# Designing a nanobody against a DUF2285 protein

The target is a DUF2285 domain-containing protein from Sandaracinobacter neustonicus.

Target sequence: MVESSPVTLDEPPAAEAITAYDHAHLTLYLQLLDFAQCGGDWQQGVREIFEADPTIDPERSRHVYEAHLARARWISEKGYRGLVSGS

Starting nanobody, numbered sequentially rather than by an antibody scheme: EVQLVESGGGLVQPGGSLRLSCAASDYTISGNPMGWYRQAPGKGREFVAAISYRGNTIYADSVKGRFTISRDNSKNTVYLQMNSLRAEDTAVYYCAAFRFGGRLTYYWGQGTQVTVSS

Co-folded model of the target and the binder:
Amino acid sequence: MVESSPVTLDEPPAAEAITAYDHAHLTLYLQLLDFAQCGGDWQQGVREIFEADPTIDPERSRHVYEAHLARARWISEKGYRGLVSGS
Amino acid sequence: EVQLVESGGGLVQPGGSLRLSCAASDYTISGNPMGWYRQAPGKGREFVAAISYRGNTIYADSVKGRFTISRDNSKNTVYLQMNSLRAEDTAVYYCAAFRFGGRLTYYWGQGTQVTVSS
């Protein structure tokens, strides 16, 4: 029970705030950000982070990877998106 | 065994600042993400901020622009700099450690009280 991963959708819910889904996937998002920063390729990311086989449905698997990475990047940057920097 | 010890809480006036610290033992922050949660009286525990191994950060909307999470690998410590504090920031603040490896597991500290009152 506690050892099960949260349910992962093809796309994170779109919202202008951190959602309950996002809270449940914070580790995934942090892993994706670091993985992309190190130059990791999406197929390896699907295999290692989503623990899935990217060869079964490569278009869907790539979309899942890219959608979650995009959400993670947006969340990471959002702390400054809602504020006008006056420098 | 992972142990997390929070410190730096206290009583401050609105608009004031505090810096929380979380010292970790048996858990190197340079290798794993860490974060902060808080729990106000009569409310559930809510996410505040998290920082990845490589320094990527995520913040709750309610604290963006006011709080900054950071890490110091030489002290095995993660920090939360809280500026422009408001009464609604009053809570027990908990340090959290995340585990990689395909399982979502959290380790929690004992908490440190932050009270914002005029």
């Amino acid at each position: 029970m506690v050892e099960s991963s949260p349910v992962t959708l093809d796309e994170p819910p779109a919202a202008e705030a951190i959602t309950a889904y996002d809270h449940a996937h914070l580790t995934l998002y942090l892993q994706l950000l670091d993985f992309a920063q190190c130059g990791g390729d999406w197929q390896q990311g699907v295999r290692e982070i989503f623990e899935a086989d990217p060869t079964i449905d490569p278009e869907r698997s790539r979309h899942v990877y890219e959608a979650h990475l995009a959400r993670a990047r947006w969340i990471s940057e959002k702390g400054y998106r809602g504020l006008v920097s006056g420098s | 065994e992972v142990q997390l010890v929070e410190s730096g809480g206290g009583l401050v006036q609105p608009g004031g600042s505090l810096r929380l610290s979380c010292a970790a033992s048996d858990y190197t922050i340079s290798g794993n993400p860490m974060g902060w949660y808080r729990q106000a009286p009569g409310k559930g525990r809510e996410f505040v901020a998290a920082i990845s191994y490589r320094g990527n950060t995520i913040y709750a909307d309610s604290v963006k622009g006011r709080f900054t999470i950071s890490r110091d690998n030489s002290k095995n410590t993660v920090y939360l700099q809280m500026n422009s504090l408001r009464a609604e920031d009053t809570a027990v603040y908990y340090c959290a450690a995340f585990r990689f490896g395909g399982r979502l597991t959290y380790y929690w500290g004992q908490g440190t009280q932050v009270t914002v009152s005029s």

All structures and binding effects described here are computed, and none has been measured.

## CDR3 and the neighbouring CDR2 strand

The starting nanobody is the first reference, the best design so far. Its CDR3 residues Phe98, Gly101 and Arg103 only graze the target. What happens with methionine, arginine and leucine in their respective places?

Result: The swaps are predicted to be neutral, and the reference stays. Met98 meets target Thr27 and Leu103 meets target Val2 and Ser5, but binder Phe100 loses target Gln31, perhaps offsetting the gains.

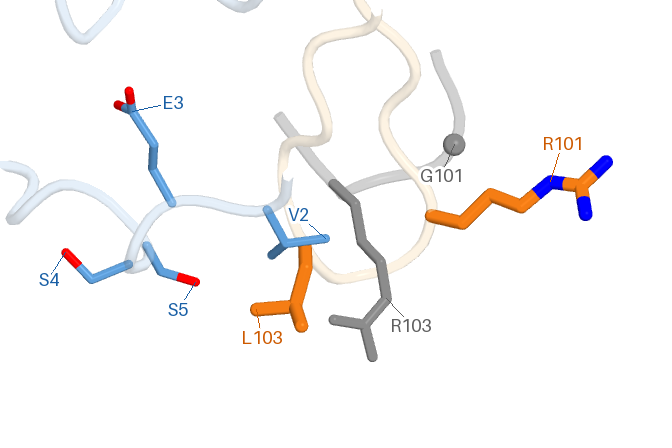
Leucine in place of Arg103 and arginine in place of Gly101, near target Val2 to Ser5, with old side chains gray, new ones orange and target residues blue. Each close-up shows one of several predicted models, with close polar atoms joined by dashes; the text follows the consensus of the predictions, so the two can differ.

In CDR2, binder Ile58 rests on target Leu26, Leu30 and Ile75. What does leucine in its place do, alongside tyrosine for Phe98 and histidine for Arg103?

Result: Predicted affinity is far lower, with no reliable binding geometry. The hydrophobic patch may need isoleucine's particular shape, though the other swaps could contribute.

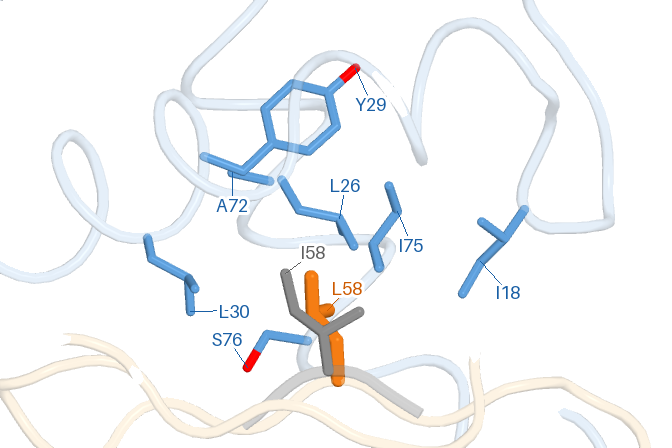
Leucine in place of Ile58, overlaid on the reference pose near target Leu26, Leu30 and Ile75.

## CDR2 along the target helix

Binder Arg54 lies against target Asp34, Gln37 and Cys38, its backbone hydrogen-bonded to Asp34. How does leucine fare there, with valine in place of Ile51, which grazes target Leu30?

Result: The modelled interaction gets stronger, and this design becomes the reference. Leu54 keeps the backbone bond and packing, apart from Cys38. No new contact explains the gain.

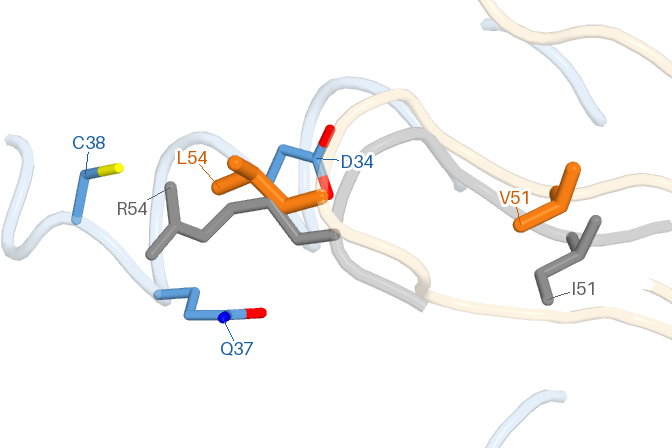
Leucine in place of Arg54 and valine in place of Ile51, with target Asp34, Gln37 and Cys38.

Binder Ala50 grazes target Leu30; Asn56 touches target Leu33 and hydrogen-bonds to Asp34 and Gln37; Thr57's backbone bonds to target Ser76. What follows from valine, phenylalanine and valine in their respective places?

Result: The trio is predicted to be beneficial and is carried forward. In a shifted pose, Val50 reaches target Leu26 and Leu30, Phe56 covers target Leu33, Gln37 and Lys78, and Val57 pairs backbones with target Glu77. Together, these contacts plausibly outweigh the lost hydrogen bonds.

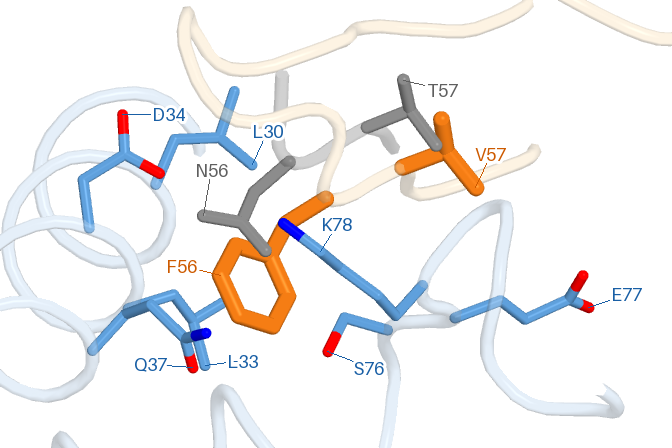
Phenylalanine in place of Asn56 and valine in place of Thr57, near target Leu33, Gln37, Glu77 and Lys78.

Binder Tyr53 bonds through its backbone to target Asp34, and Tyr106 skims target Met1. What if the design has histidine in place of Tyr53, proline for Tyr106 and isoleucine for the newly packed Phe56?

Result: The modelled interaction gets much weaker. Ile56 retains only target Leu33, the pose shifts, and binder Val57 loses target Glu77. A new salt bridge from binder Arg103 to target Glu51 apparently cannot compensate.

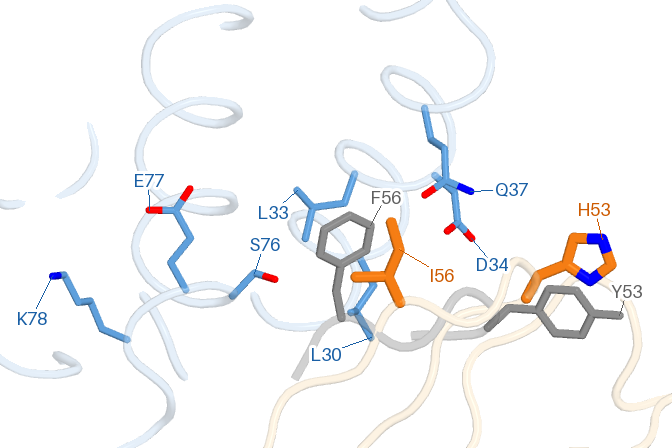
Isoleucine in place of Phe56 and histidine in place of Tyr53, near target Leu33, Asp34 and Gln37.

## CDR1, CDR3 and the CDR2 turn

In CDR1, binder Pro33 sits on target Leu30, while Arg103 has no lasting contact. What comes of isoleucine in place of Pro33 and tyrosine in place of Arg103?

Result: The pair is predicted to be harmless but no improvement, so the reference stands. Ile33 adds target Thr27 and Tyr103 finds target Val2, contacts that seem to matter little.

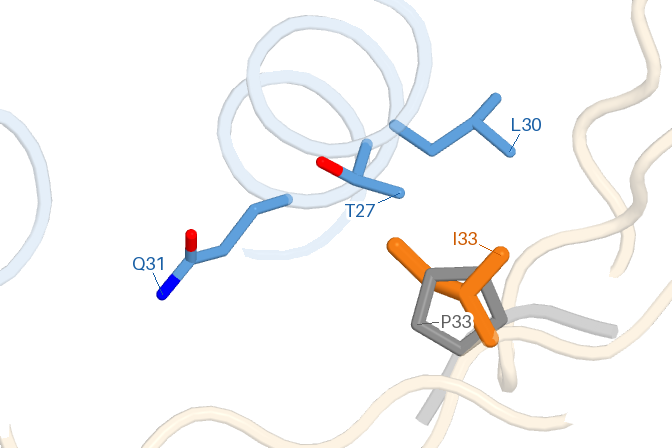
Isoleucine in place of Pro33, beside target Thr27, Leu30 and Gln31.

Binder Leu54 leans on target Asp34 and Gln37, and Gly102 brushes target Glu51. How does threonine in place of Leu54 perform, with histidine for Gly102?

Result: Predicted affinity is lower. Thr54 hydrogen-bonds to target Asp34 through its side chain and to Lys78 through its backbone, while His102 stays peripheral. These contacts do not explain the decline.

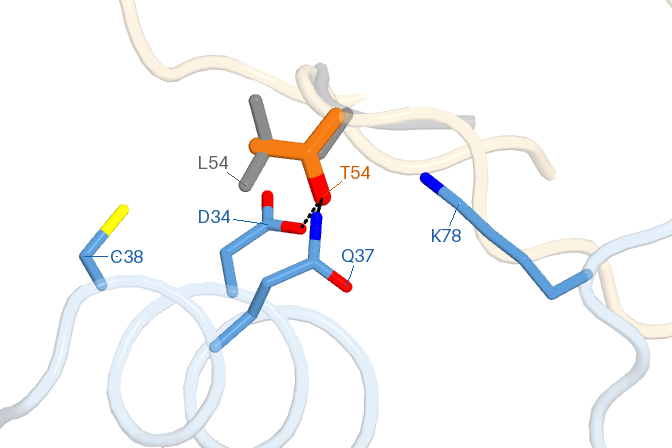
Threonine in place of Leu54, near target Asp34, Gln37, Cys38 and Lys78.

Binder Phe100 contacts target Thr27 and Gln31, and Val57 contacts target Glu77. What does tyrosine in place of Phe100 do, with isoleucine for Val57 and glutamate for the peripheral Tyr106?

Result: The design is predicted to be neutral and is not kept. Tyr100 adds hydrogen bonds to the backbone of both its partners; Ile57 keeps the backbone pairing but loses its packing. The bonds may merely repay the cost of displacing water.

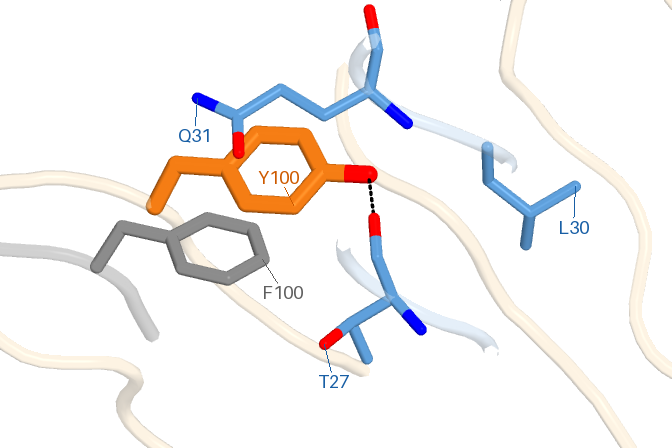
Tyrosine in place of Phe100, beside target Thr27, Leu30 and Gln31.

Next to binder Leu54, Gly55 skims target Glu77 to Gly79. What happens with tyrosine in place of both?

Result: This is predicted to be very harmful. Tyr54 adds target Cys38, but the pose shifts, separating binder Ile58 from target Tyr29 and binder Asp61 from the backbone of target Ile18. The turn may need glycine's flexibility or less bulk.

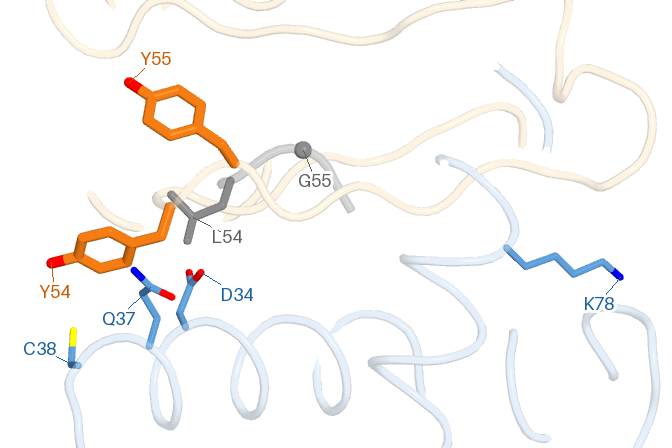
Tyrosines in place of Leu54 and Gly55, near target Asp34, Gln37, Cys38 and Lys78.

## The CDR2 strand and binder Phe100

Binder Ile58 now touches target Leu26, Tyr29, Leu30, Ile75 and Ser76, while Phe56 covers target Leu33, Gln37 and Lys78. What about proline in place of Ile58, aspartate for Phe56 and leucine for Phe100?

Result: Predicted affinity is much lower, and the model cannot place the binder confidently. Proline could distort the strand, and aspartate would bring negative charge near target Asp34.

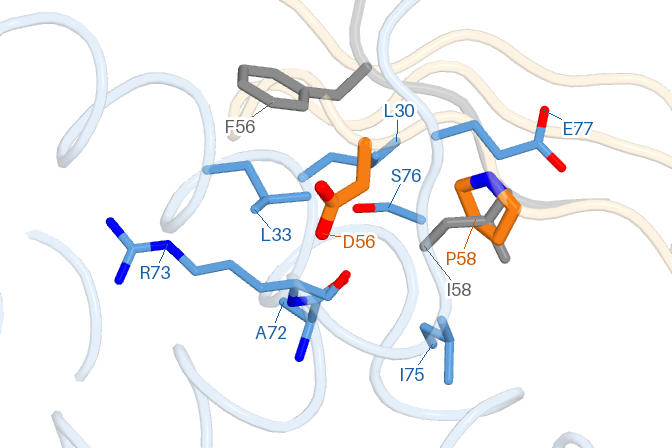
Aspartate in place of Phe56 and proline in place of Ile58, overlaid on the reference pose near target Leu30, Leu33 and Ile75.

Binder Phe56 and Val57 contact target Lys78 and Glu77, respectively. How does alanine in place of each fare, with histidine for Phe100, the partner of target Thr27 and Gln31?

Result: The swaps are predicted to be strongly deleterious. The pose shifts, Ala56 keeps only target Leu33, Ala57 trades target Glu77 for a backbone bond to Ser76, and His100 disengages. The lost CDR2 packing is a likely cause.

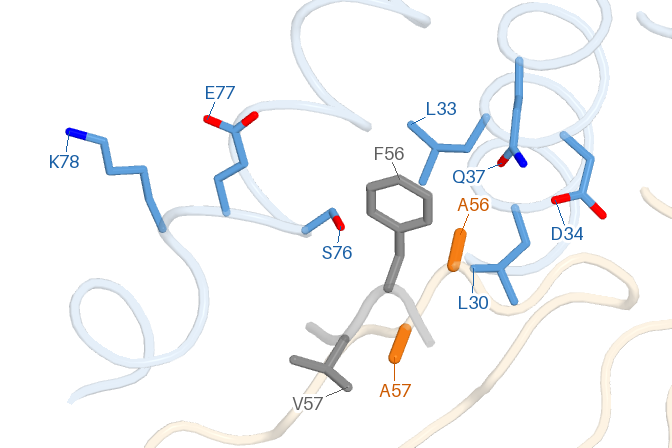
Alanines in place of Phe56 and Val57, near target Leu33, Gln37, Ser76 and Glu77.

Binder Ser52 touches target Leu30 and hydrogen-bonds to Asp34. What does lysine in its place do, with glutamine for the hydrophobic Ile58 and isoleucine restored in place of Val51?

Result: The modelled interaction is far weaker and has no dependable pose. Ile51 was tolerated earlier, so suspicion falls on crowding by Lys52 or on polar Gln58 facing the hydrophobic patch.

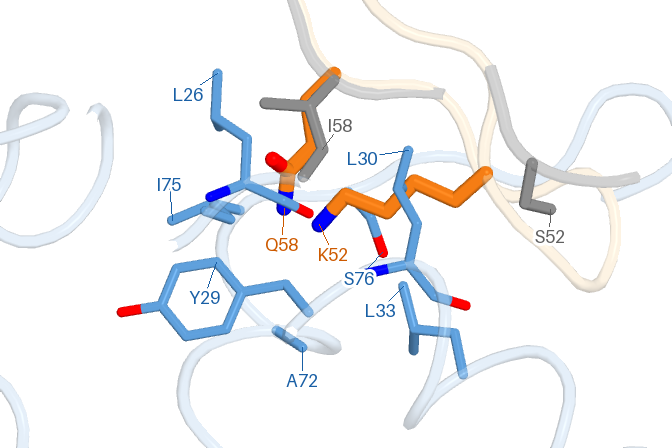
Glutamine in place of Ile58 and lysine in place of Ser52, overlaid on the reference pose near target Leu26, Leu30 and Ile75.

Binder Tyr53 holds target Asp34 through its backbone, Phe98 touches target Thr27, and Phe100 touches Thr27 and Gln31. What follows from serine, glycine and leucine in their respective places?

Result: The combination is predicted to be helpful and becomes the reference. Ser53 keeps the backbone bond, while Gly98 and Leu100 make no lasting contact. Binder Leu104 gains a backbone bond to target Thr27, and binder Asp61 settles against target Ile18. Removing bulky rings may improve the seating.

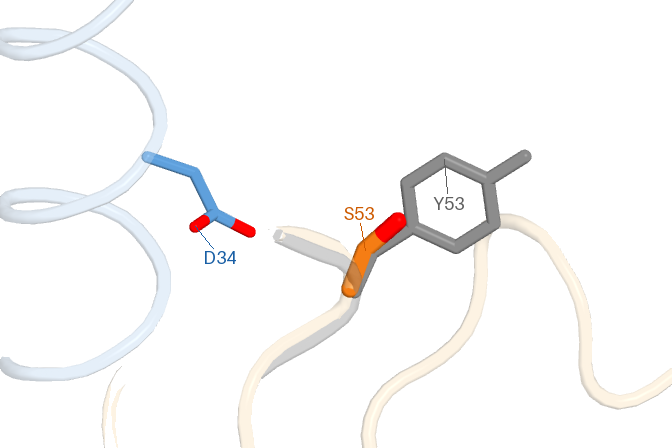
Serine in place of Tyr53, beside target Asp34.

## CDR2 from Ser52 to Ile58

Binder Ser52 and Leu54 both bond to target Asp34, and Leu54's backbone also bonds to target Lys78. What happens with threonine in place of Ser52 and proline in place of Leu54?

Result: Predicted affinity falls sharply, and no convincing complex emerges. Proline lacks the backbone NH that probably bonds to Asp34, and threonine's extra methyl may crowd the site.

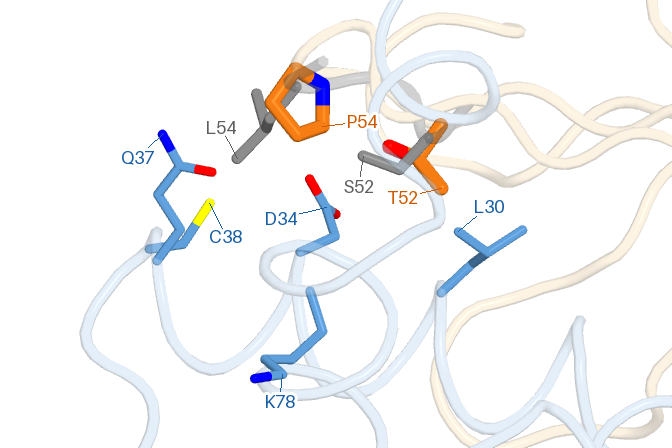
Proline in place of Leu54 and threonine in place of Ser52, near target Leu30, Asp34 and Lys78.

At the same two contacts with target Asp34, what about glutamine in place of Ser52 and isoleucine in place of Leu54?

Result: These swaps are also predicted to be very harmful, leaving the pose uncertain. Position 54 has accommodated arginine and leucine, so lack of room at 52 is the likelier explanation.

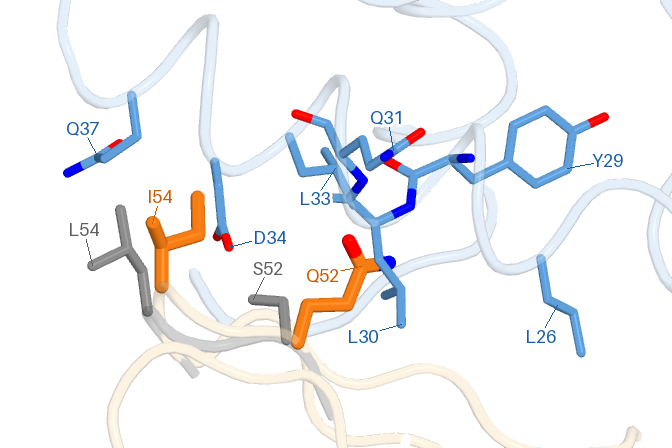
Isoleucine in place of Leu54 and glutamine in place of Ser52, overlaid on the reference pose near target Leu30, Asp34 and Gln37.

Binder Phe56, Val57 and Ile58 bridge the target's Leu26 to Gln37 helix and its Ile75 to Lys78 segment. How do glutamate, asparagine and methionine fare in their respective places?

Result: The modelled interaction gets much weaker, with no trustworthy pose. Glutamate may repel target Asp34, and flexible methionine may fit less snugly than isoleucine.

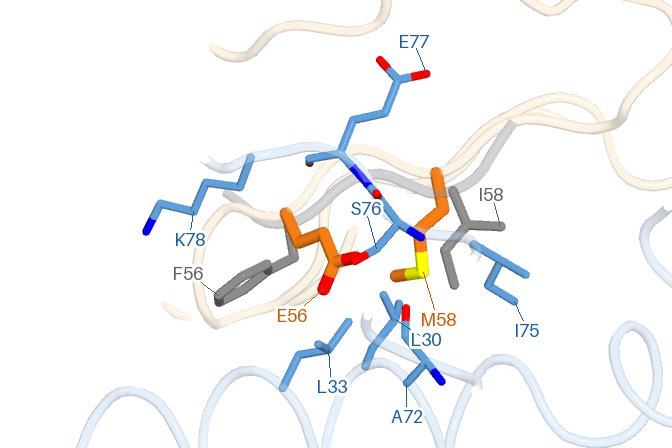
Methionine in place of Ile58 and glutamate in place of Phe56, overlaid on the reference pose near target Leu30, Leu33 and Ile75.

Binder Val57 pairs with target Glu77, and Ile58 covers the hydrophobic patch. What does threonine in place of Val57 do, with lysine in place of Ile58?

Result: Predicted affinity is far lower. The binder docks differently, with Lys58 on target Gly39 and Thr57 disengaged. The starting design tolerated Thr57, which points to the cost of burying lysine's charge.

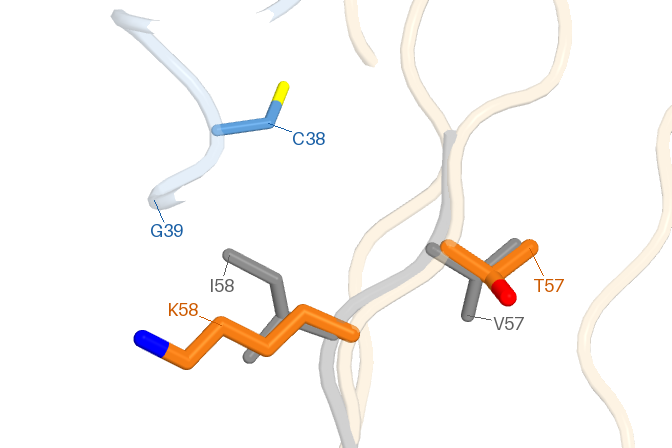
Lysine in place of Ile58 and threonine in place of Val57, near target Cys38 and Gly39, with the old binder overlaid on the new pose.

Binder Ser53 bonds to target Asp34, Phe56 covers target Leu33, Gln37 and Lys78, and Val57 pairs with target Glu77. What comes of tyrosine, aspartate and threonine in their respective places?

Result: The design is predicted to be strongly deleterious, and its placement is unreliable. Tyr53 and Thr57 both docked in the starting design, making Asp56 the main suspect.

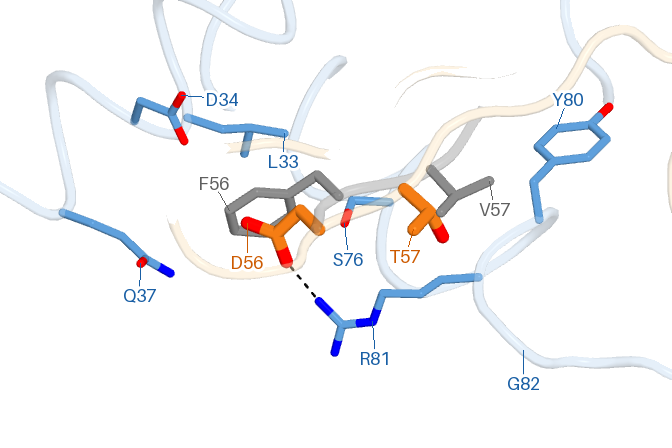
Aspartate in place of Phe56 and threonine in place of Val57, near target Leu33, Asp34 and Gln37.

## What this target wants from a binder

The best design carries Val50, Val51, Ser53, Leu54, Phe56, Val57, Gly98 and Leu100. Its predicted affinity is far higher than the starting nanobody's, and its interface is modelled with confidence.

Final sequence: EVQLVESGGGLVQPGGSLRLSCAASDYTISGNPMGWYRQAPGKGREFVAVVSSLGFVIYADSVKGRFTISRDNSKNTVYLQMNSLRAEDTAVYYCAAGRLGGRLTYYWGQGTQVTVSS

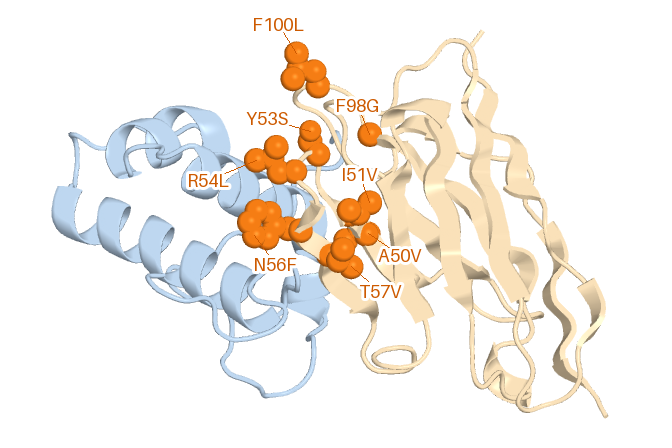
The whole final complex, with the target pale blue, the binder pale orange and side chains that differ from the start as orange spheres.

The predictions favor an interface carried by CDR2, though swaps always came in groups, so individual roles are inferred. Binder position 58 suits isoleucine, against target Leu26, Tyr29, Leu30 and Ile75, with Val50 nearby. Position 56 suits an aromatic ring across target Leu33, Gln37 and Lys78, and position 57 suits valine or isoleucine, pairing backbones with target Glu77.

Target Asp34 is best met by a small serine at binder position 52 and backbone bonds from Ser53 and Leu54, followed by glycine at 55. Framework Phe47 and Asp61 extend the contact toward target Ile18, while CDR3 appears to need no aromatic ring at 98 or 100.

The predictions argue against larger residues at binder position 52, proline at 54, paired tyrosines at 54 and 55, acidic or smaller residues in place of Phe56, and every replacement tried for Ile58.